The nanobody (VHH) covered a largely helical surface of a probable ECF sigma factor from Lentisphaera, where charged and polar side chains lay among hydrophobic ones. All structures and outcomes described here were computed predictions, not measurements.

Target sequence: MSQNTRYTLLKKLQNDSSEKNWEEFVQYYSPYIFVIIRRFNVGAHDSEELLQDVLVKIWKNISKFDAQKYECRFRTWLGVMIRNTVFNFFKSKASRNSRSNVNYDDIIGKLELMTEAEVNIISEREWKNHIAKLAWEKLKASFSEQTQKVFEESIKSDISNAELATKFAISESSVRVFKMRVRKAMHKEIIRLNSELET

Starting binder sequence: QVQLAETGGGLVQPGGARTLSCAASESVSKFNYLGWYRQAPGKPRELVAEINWLGVKMYGDSLKGRFTISRDNAANTVNLQMNNLAPEDTALYYCNALLSTPNRPGEYWGQGTQVTVSS

The two are predicted to dock like this:
Amino acid sequence: MSQNTRYTLLKKLQNDSSEKNWEEFVQYYSPYIFVIIRRFNVGAHDSEELLQDVLVKIWKNISKFDAQKYECRFRTWLGVMIRNTVFNFFKSKASRNSRSNVNYDDIIGKLELMTEAEVNIISEREWKNHIAKLAWEKLKASFSEQTQKVFEESIKSDISNAELATKFAISESSVRVFKMRVRKAMHKEIIRLNSELET
Amino acid sequence: QVQLAETGGGLVQPGGARTLSCAASESVSKFNYLGWYRQAPGKPRELVAEINWLGVKMYGDSLKGRFTISRDNAANTVNLQMNNLAPEDTALYYCNALLSTPNRPGEYWGQGTQVTVSS
Repeated sequence: MSQNTRYTLLKKLQNDSSEKNWEEFVQYYSPYIFVIIRRFNVGAHDSEELLQDVLVKIWKNISKFDAQKYECRFRTWLGVMIRNTVFNFFKSKASRNSRSNVNYDDIIGKLELMTEAEVNIISEREWKNHIAKLAWEKLKASFSEQTQKVFEESIKSDISNAELATKFAISESSVRVFKMRVRKAMHKEIIRLNSELET
Repeated sequence: QVQLAETGGGLVQPGGARTLSCAASESVSKFNYLGWYRQAPGKPRELVAEINWLGVKMYGDSLKGRFTISRDNAANTVNLQMNNLAPEDTALYYCNALLSTPNRPGEYWGQGTQVTVSS
């Protein structure tokens, strides 16, 4: 909550396009951008090249983003830019050389018809996963190894607290306490990260 | 370097079942996404199944609910259970992992394992 008095990462970059602010943006957003590229880049071809192309487009256009004017979140604006970049990539690849024997027409058609609402659903789903993982990587060293392993096991499958208790040779009550401590800290950190990384 | 190794491919009769397994060189709990893609001759590689770090599963539209993905921390694998296999499921199946951290954004692929469905 004390960080609510700071400019968000987006606002810092919009106000000052210094190398420092750009590198901070790339640090937090490029992993997310890479995932979104893959959601549109079926088959995962040339994903590093597409990432660089998207980063250049963000650099050129970030000052133009205005949530009030466009009535959308930054992540939706970004998702549409990424979809268009990938669409143009496949269009160019298909028209320039067809020696691969792979037909991209269905992929191109699907991307062309994808609505902004569909882009937003993808963008928000992937953001939730991105932020949760960032929060855990930041927090996990503050917990015992046993607490870390109990939490990590609990998120991977439909494992019950009783099964976790047996696996780690602890009481079910201890399992619930470990999970509660982690989830409380995670909730707080996720709120902080969203406040820092959004407008 | 992250390394992924697929096992469990081979010949299967129509209507049969098969489990593919992918062993990772790093803990499977560290990846943002783990999954399976497939590629048949002349077609783009397509998503079969994926599990994200939170455990949320996603499946390709062409699978009609016949496939199940899971992670196994103890074995350090990501597994694909395939049921009611048909000739159109014949493809090279690839394990895929995304490690999208600030320092090492990266996409990793296995070599692939062939699944062939024939009468």

Residues are numbered sequentially along each chain, not by an antibody scheme.

## Design 1: CDR1 and CDR2

For binding to the target, N32->Y/E50->Q was predicted to be harmful. Binder Y32 reached target P31, V35 and H130 but lost the backbone hydrogen bond to N129. Neutral Q50 gave up the salt bridges to target R38 and R39, a loss that may have outweighed the added packing. The starting design remained the running best.

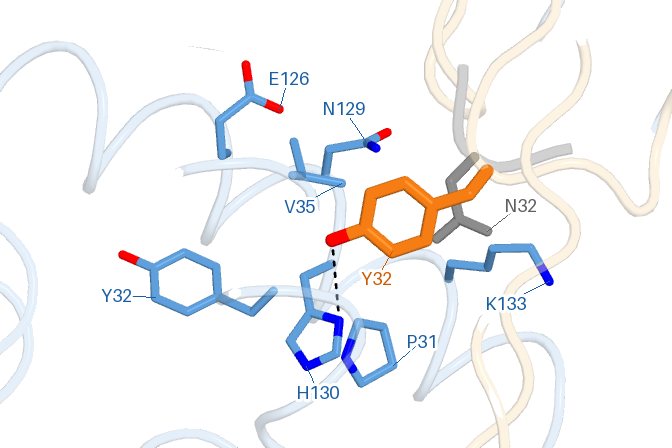
N32->Y, with the old side chain gray, the new one orange, and target residues including N129, H130 and K133 blue. In every panel, a dashed line is a polar contact in that particular model; the discussion ignores those that don't recur across predictions.

## Design 2: CDR3

With T101->Y/E107->S, the binder was expected to bind about as before. Y101 packed against target L134 and E137, whereas threonine had only grazed the surface. S107 replaced a salt bridge to target R38 with a hydrogen bond and left F34. Gains and losses may have cancelled, and neither substitution was kept.

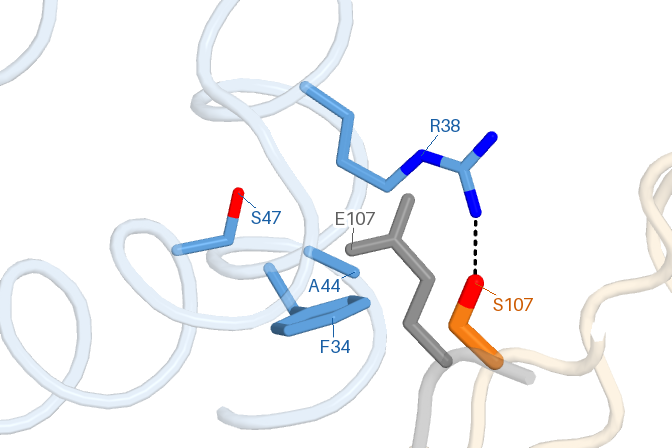
E107->S beside target F34 and R38.

## Design 3: CDR3

The predicted outcome of L98->K/P102->Q was a large loss of binding. L98 had rested against target F34 and R38, and P102 against Q27. The variant could not be placed reliably, but lysine plausibly suited a site between an aromatic ring and another positive charge poorly.

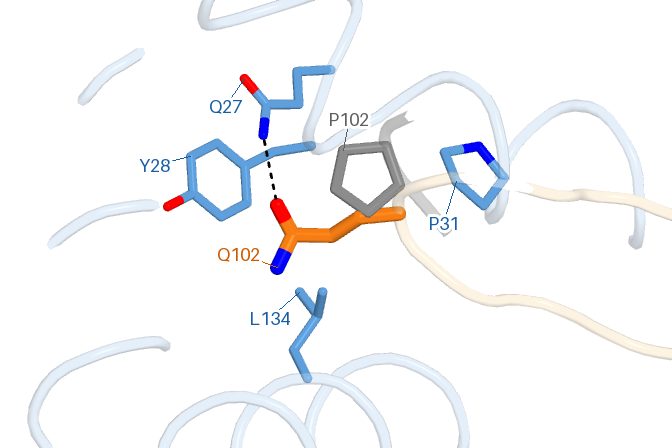
P102->Q near target Q27, Y28 and P31.

## Design 4: CDR1 and CDR3

N32->A/S100->H made little difference to predicted binding and was not retained. A32 preserved the backbone hydrogen bond to target N129 but no longer touched K133. H100 kept serine's contact with target P31, reached K133 and L134, and hydrogen-bonded to H130. The wider footprint brought no net benefit.

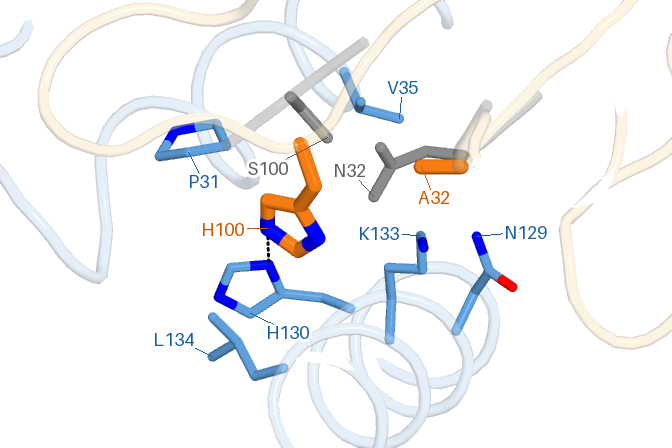
S100->H and N32->A near target P31, N129, H130 and K133.

## Design 5: CDR1 and CDR3

The binder with Y33->F/S100->A was expected to bind far less avidly than the running best. Phenylalanine lacks the hydroxyl of Y33, which had hydrogen-bonded to target E126 and N129, while S100 had touched target P31. No dependable complex emerged, leaving the responsible substitution uncertain.

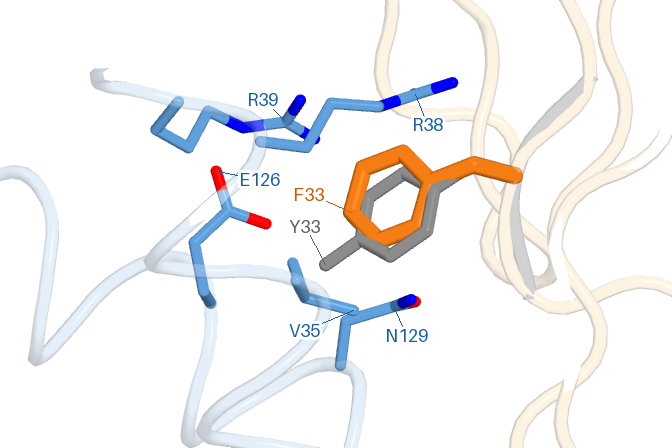
Y33->F laid onto the earlier pose, near target V35, E126 and N129.

## Design 6: CDR1

After N32->S/Y33->L, predicted affinity was on a par with the running best, which stood. S32 kept contact with target K133 but lost the backbone bond to N129. L33 exchanged tyrosine's contacts for packing against target R38, and binder S29 gained a hydrogen bond to target E152. Tyrosine's hydrogen bonds therefore appeared replaceable in this setting.

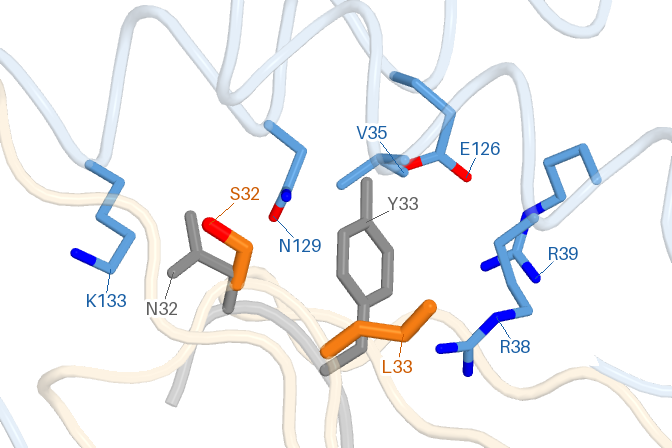
Y33->L and N32->S near target R38, N129 and K133.

## Design 7: CDR3

N96->R/P102->Y was harmful to modelled binding. N96 had hydrogen-bonded to target R38, whereas arginine put a like charge beside it. Repulsion may have outweighed the extra reach of Y102, which kept contact with target Q27 and added L134.

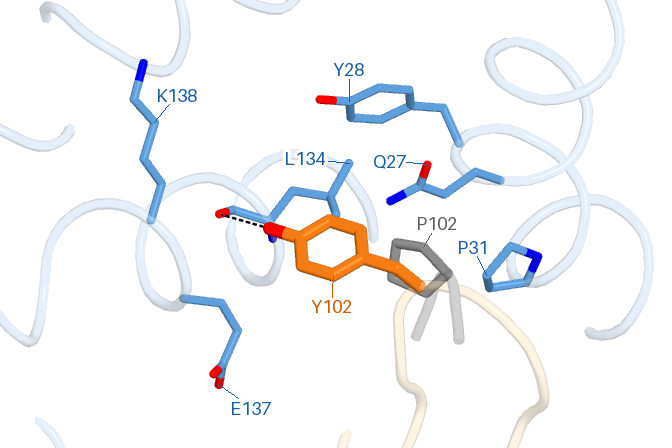
P102->Y near target Q27 and L134.

## Design 8: CDR2

With E50->V/I51->G/M58->N, the binder was predicted to bind much more loosely. V50 lost the salt bridges to target R38 and R39, and N58 lost methionine's packing against R125. I51 had hardly touched the target, but glycine may have loosened the CDR2 backbone.

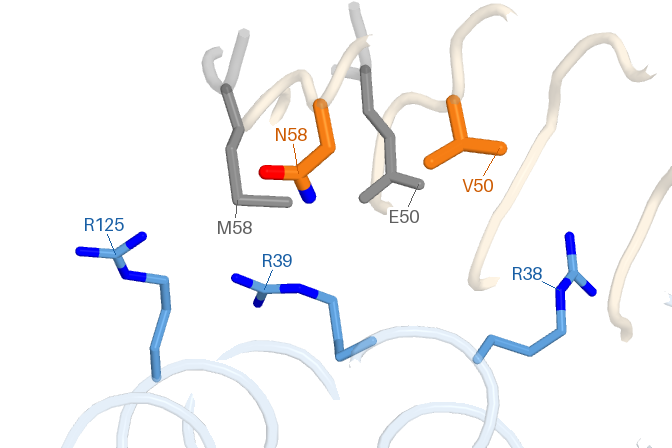
M58->N and E50->V near target R38, R39 and R125.

## Design 9: CDR1 and CDR3

The computed outcome of N32->E/Y33->N/E107->M was a large loss of binding. The substitutions altered the residue against target K133, removed the ring against V35, and eliminated a charge paired with R38. Without a trustworthy structure of the variant, the cause remained unresolved.

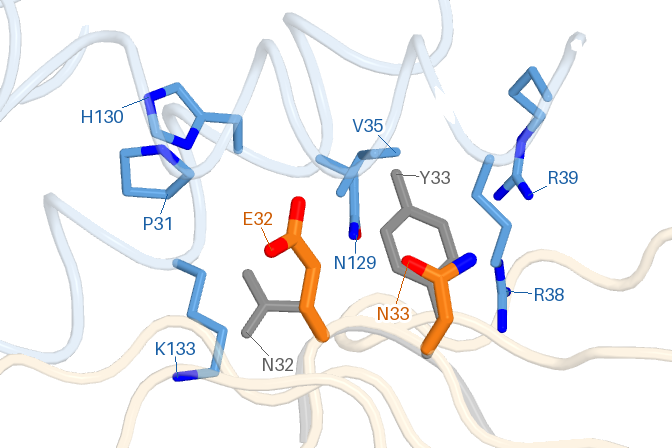
Y33->N and N32->E laid onto the earlier pose, near target V35, N129 and K133.

## Design 10: CDR2

V56->Q/K57->L improved predicted binding, and this design became the running best. Neither position made lasting contact with the target before or after, although neighboring M58 gained packing against target R39. Direct contacts did not explain the gain, which may have come from a change in loop shape or charge.

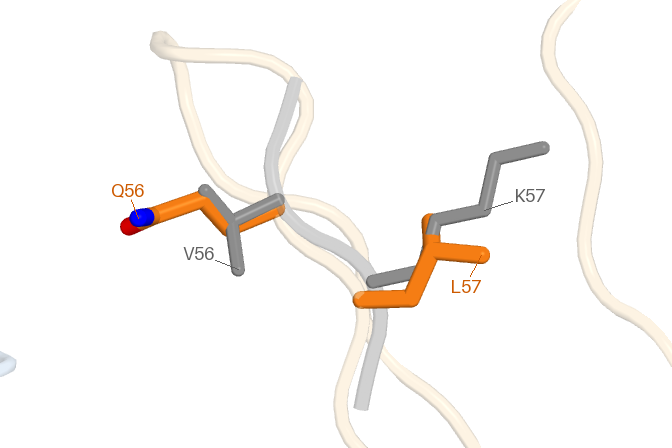
K57->L and V56->Q, with no target residue close enough to be drawn.

## Design 11: all three CDRs

The binder with S29->R/E50->Q/R104->S was expected to bind far less avidly than the running best. Position 29 moved from target K156 to a salt bridge with E153, and position 104 lost only glancing contacts. Q50 made no stable contact, and binder Y37 and N96 lost their hydrogen bonds to target R38. As in designs 1 and 8, removal of E50 was a plausible cause.

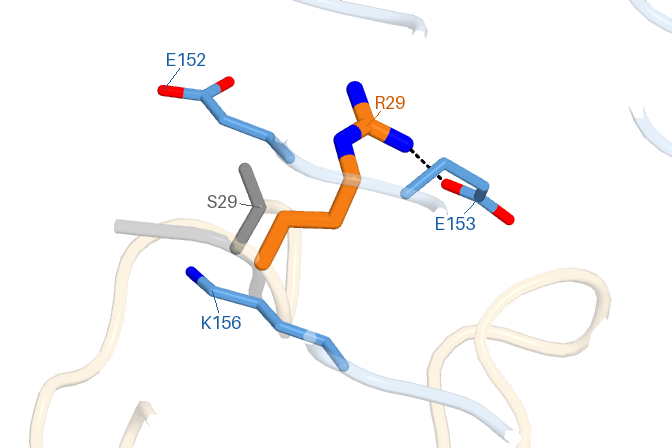
S29->R near target E152, E153 and K156.

## Design 12: all three CDRs

After N32->D/M58->L/E107->D, the binder showed a predicted gain in affinity, and all three substitutions entered the running best. D32 traded the backbone bond to target N129 for a salt bridge with K133. L58 kept contact with target R39 but left R125, while the shorter D107 preserved both F34 packing and the R38 salt bridge. The new charge pair was a likely contributor, though it was not isolated.

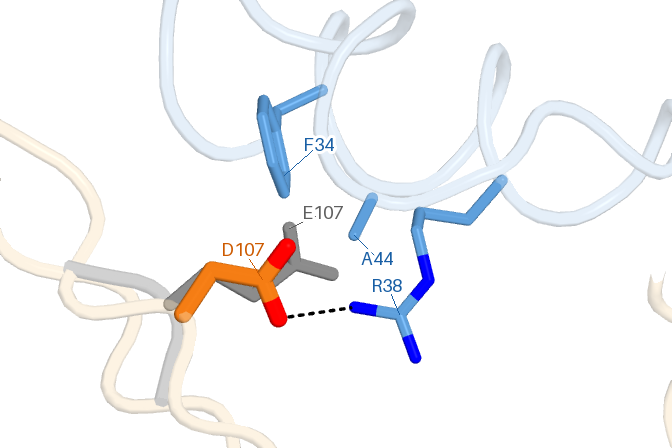
E107->D beside target F34, R38 and A44.

## Design 13: CDR1 and CDR3

For predicted binding, S29->P/D32->R/P105->N was very harmful. R32 hydrogen-bonded to target H130 but forfeited the K133 salt bridge. P29 left target K156 for K133 and E152, and N105 still lay against F34. Charge reversal near the target's K133 offered one explanation, and proline's constraint on CDR1 another.

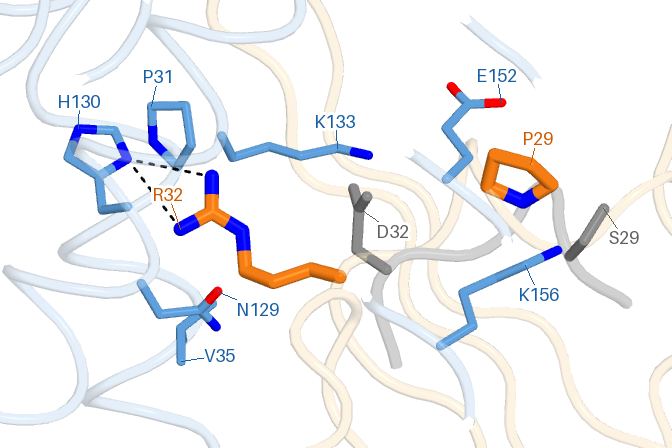
D32->R and S29->P near target H130, K133, E152 and K156.

## Design 14: CDR1

With S29->Q/Y33->T, the modelled binder held the target much more loosely. Q29 shifted from target K156 to E152. T33 lost tyrosine's packing against target V35 and its hydrogen bond to E126, merely brushing R39. Unlike the leucine of design 6, threonine may have been too short to find alternative packing.

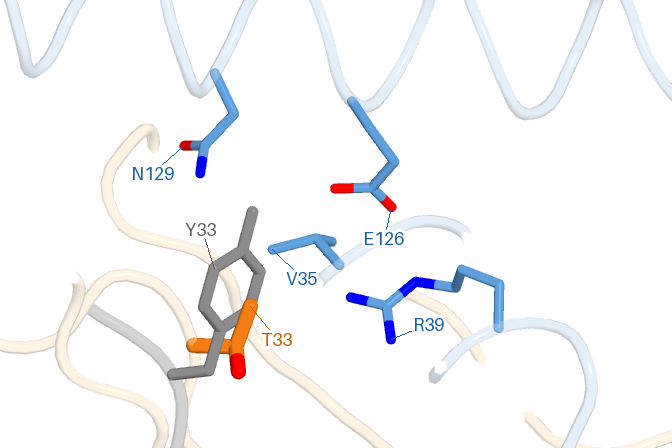
Y33->T near target V35, R39 and E126.

## Design 15: CDR1 and CDR3

The predicted outcome of D32->Y/D107->E was a loss of binding. Binder Y32 added contacts with target V35, N129 and H130 but could not form the K133 salt bridge. E107 remained paired with target R38. This partial reversal of design 12 suggested that charge at position 32 mattered more than bulk, although acid length at 107 could also have contributed.

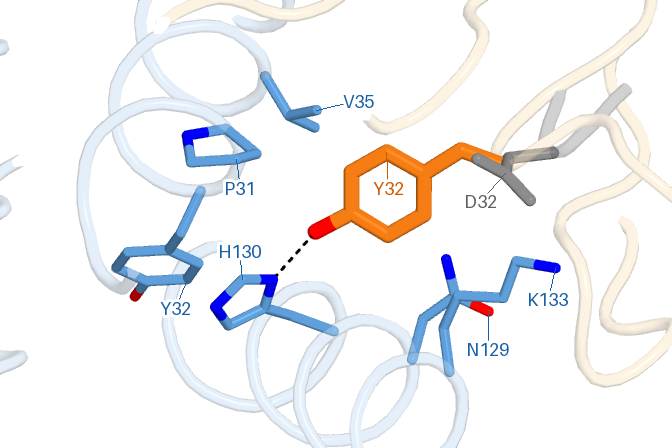
D32->Y near target V35, N129, H130 and K133.

## Design 16: CDR1 and CDR3

S29->D/R104->I made no real difference to computed binding and was not kept. D29 formed a salt bridge with target K156, but serine's backbone bond to that residue disappeared, as did binder R71's contacts with it. The new pairing may simply have offset these losses. I104, like the arginine before it, scarcely engaged the target.

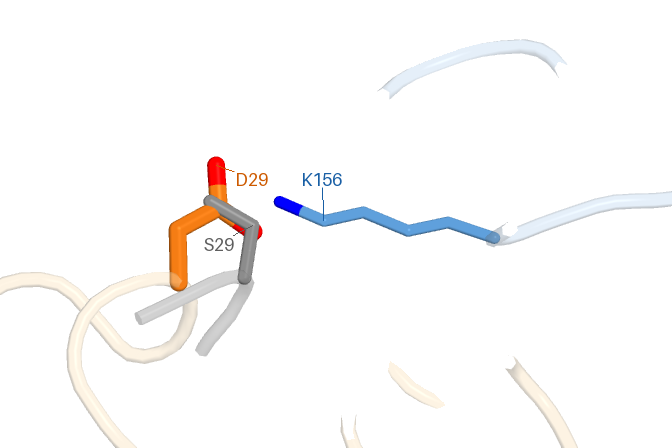
S29->D beside target K156.

## Design 17: CDR2 and CDR3

The binder with G55->I/D107->N was expected to bind far less avidly than the running best. Its placement was uncertain. N107 removed a charge paired with target R38, although neutral serine had been tolerated in design 2. G55 had only skimmed target I155, but a branched side chain there may have strained the CDR2 turn.

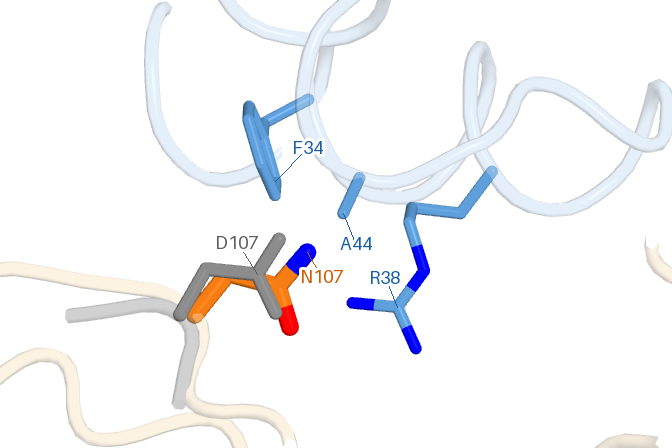
D107->N laid onto the earlier pose, near target F34 and R38.

## Design 18: CDR3

After P105->I/G106->H, the binder showed a predicted gain in affinity, and both substitutions were kept. I105 extended proline's contact with target F34 to P31, plausibly covering this hydrophobic patch better. H106, like glycine, made no lasting contact. In CDR1, K30 and D32 regained backbone hydrogen bonds to target K133 and N129, respectively.

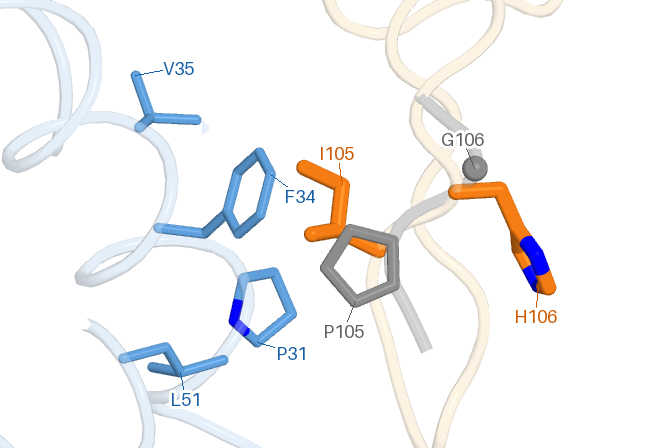
P105->I and G106->H near target P31 and F34.

## Overall best and target preferences

Design 18 was the overall best, with far better predicted binding than the start. It carried N32->D/V56->Q/K57->L/M58->L/P105->I/G106->H/E107->D.

Final binder sequence: QVQLAETGGGLVQPGGARTLSCAASESVSKFDYLGWYRQAPGKPRELVAEINWLGQLLYGDSLKGRFTISRDNAANTVNLQMNNLAPEDTALYYCNALLSTPNRIHDYWGQGTQVTVSS

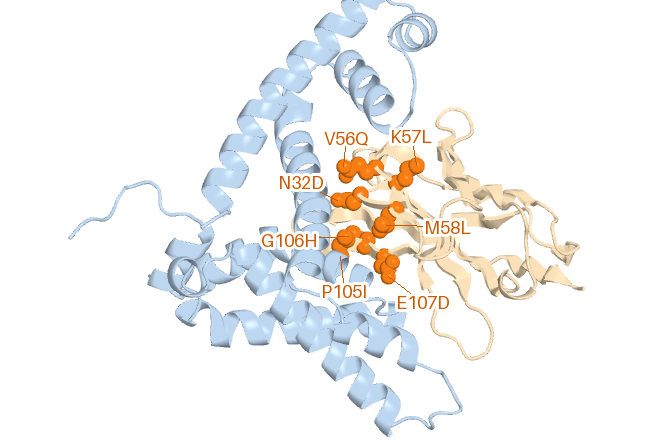
The final complex, with the target pale blue, the binder pale orange, and side chains that differ from the start as orange spheres.

Because substitutions always came in groups, preferences at single positions remained inferences. The predictions favored acidic binder residues facing the target's basic ones: D32 against K133, E50 against R39, and D107 against R38. They also favored hydrophobic L98 and I105 on target F34, and a sizeable side chain at position 33, where tyrosine was retained and leucine tolerated, although the phenylalanine design fared poorly. Binder W53, never varied, packed among target A132, W136, F151, I155 and M186, and joined L54 in backbone bonding to target N129. The Q56/L57 pair was favored without direct contact.

The predictions argued against removing E50, placing positive charge at binder positions 32, 96 or 98, or shrinking position 33 to a small polar residue. Added contacts generally did not improve predicted binding when they came at the cost of an existing charge pair.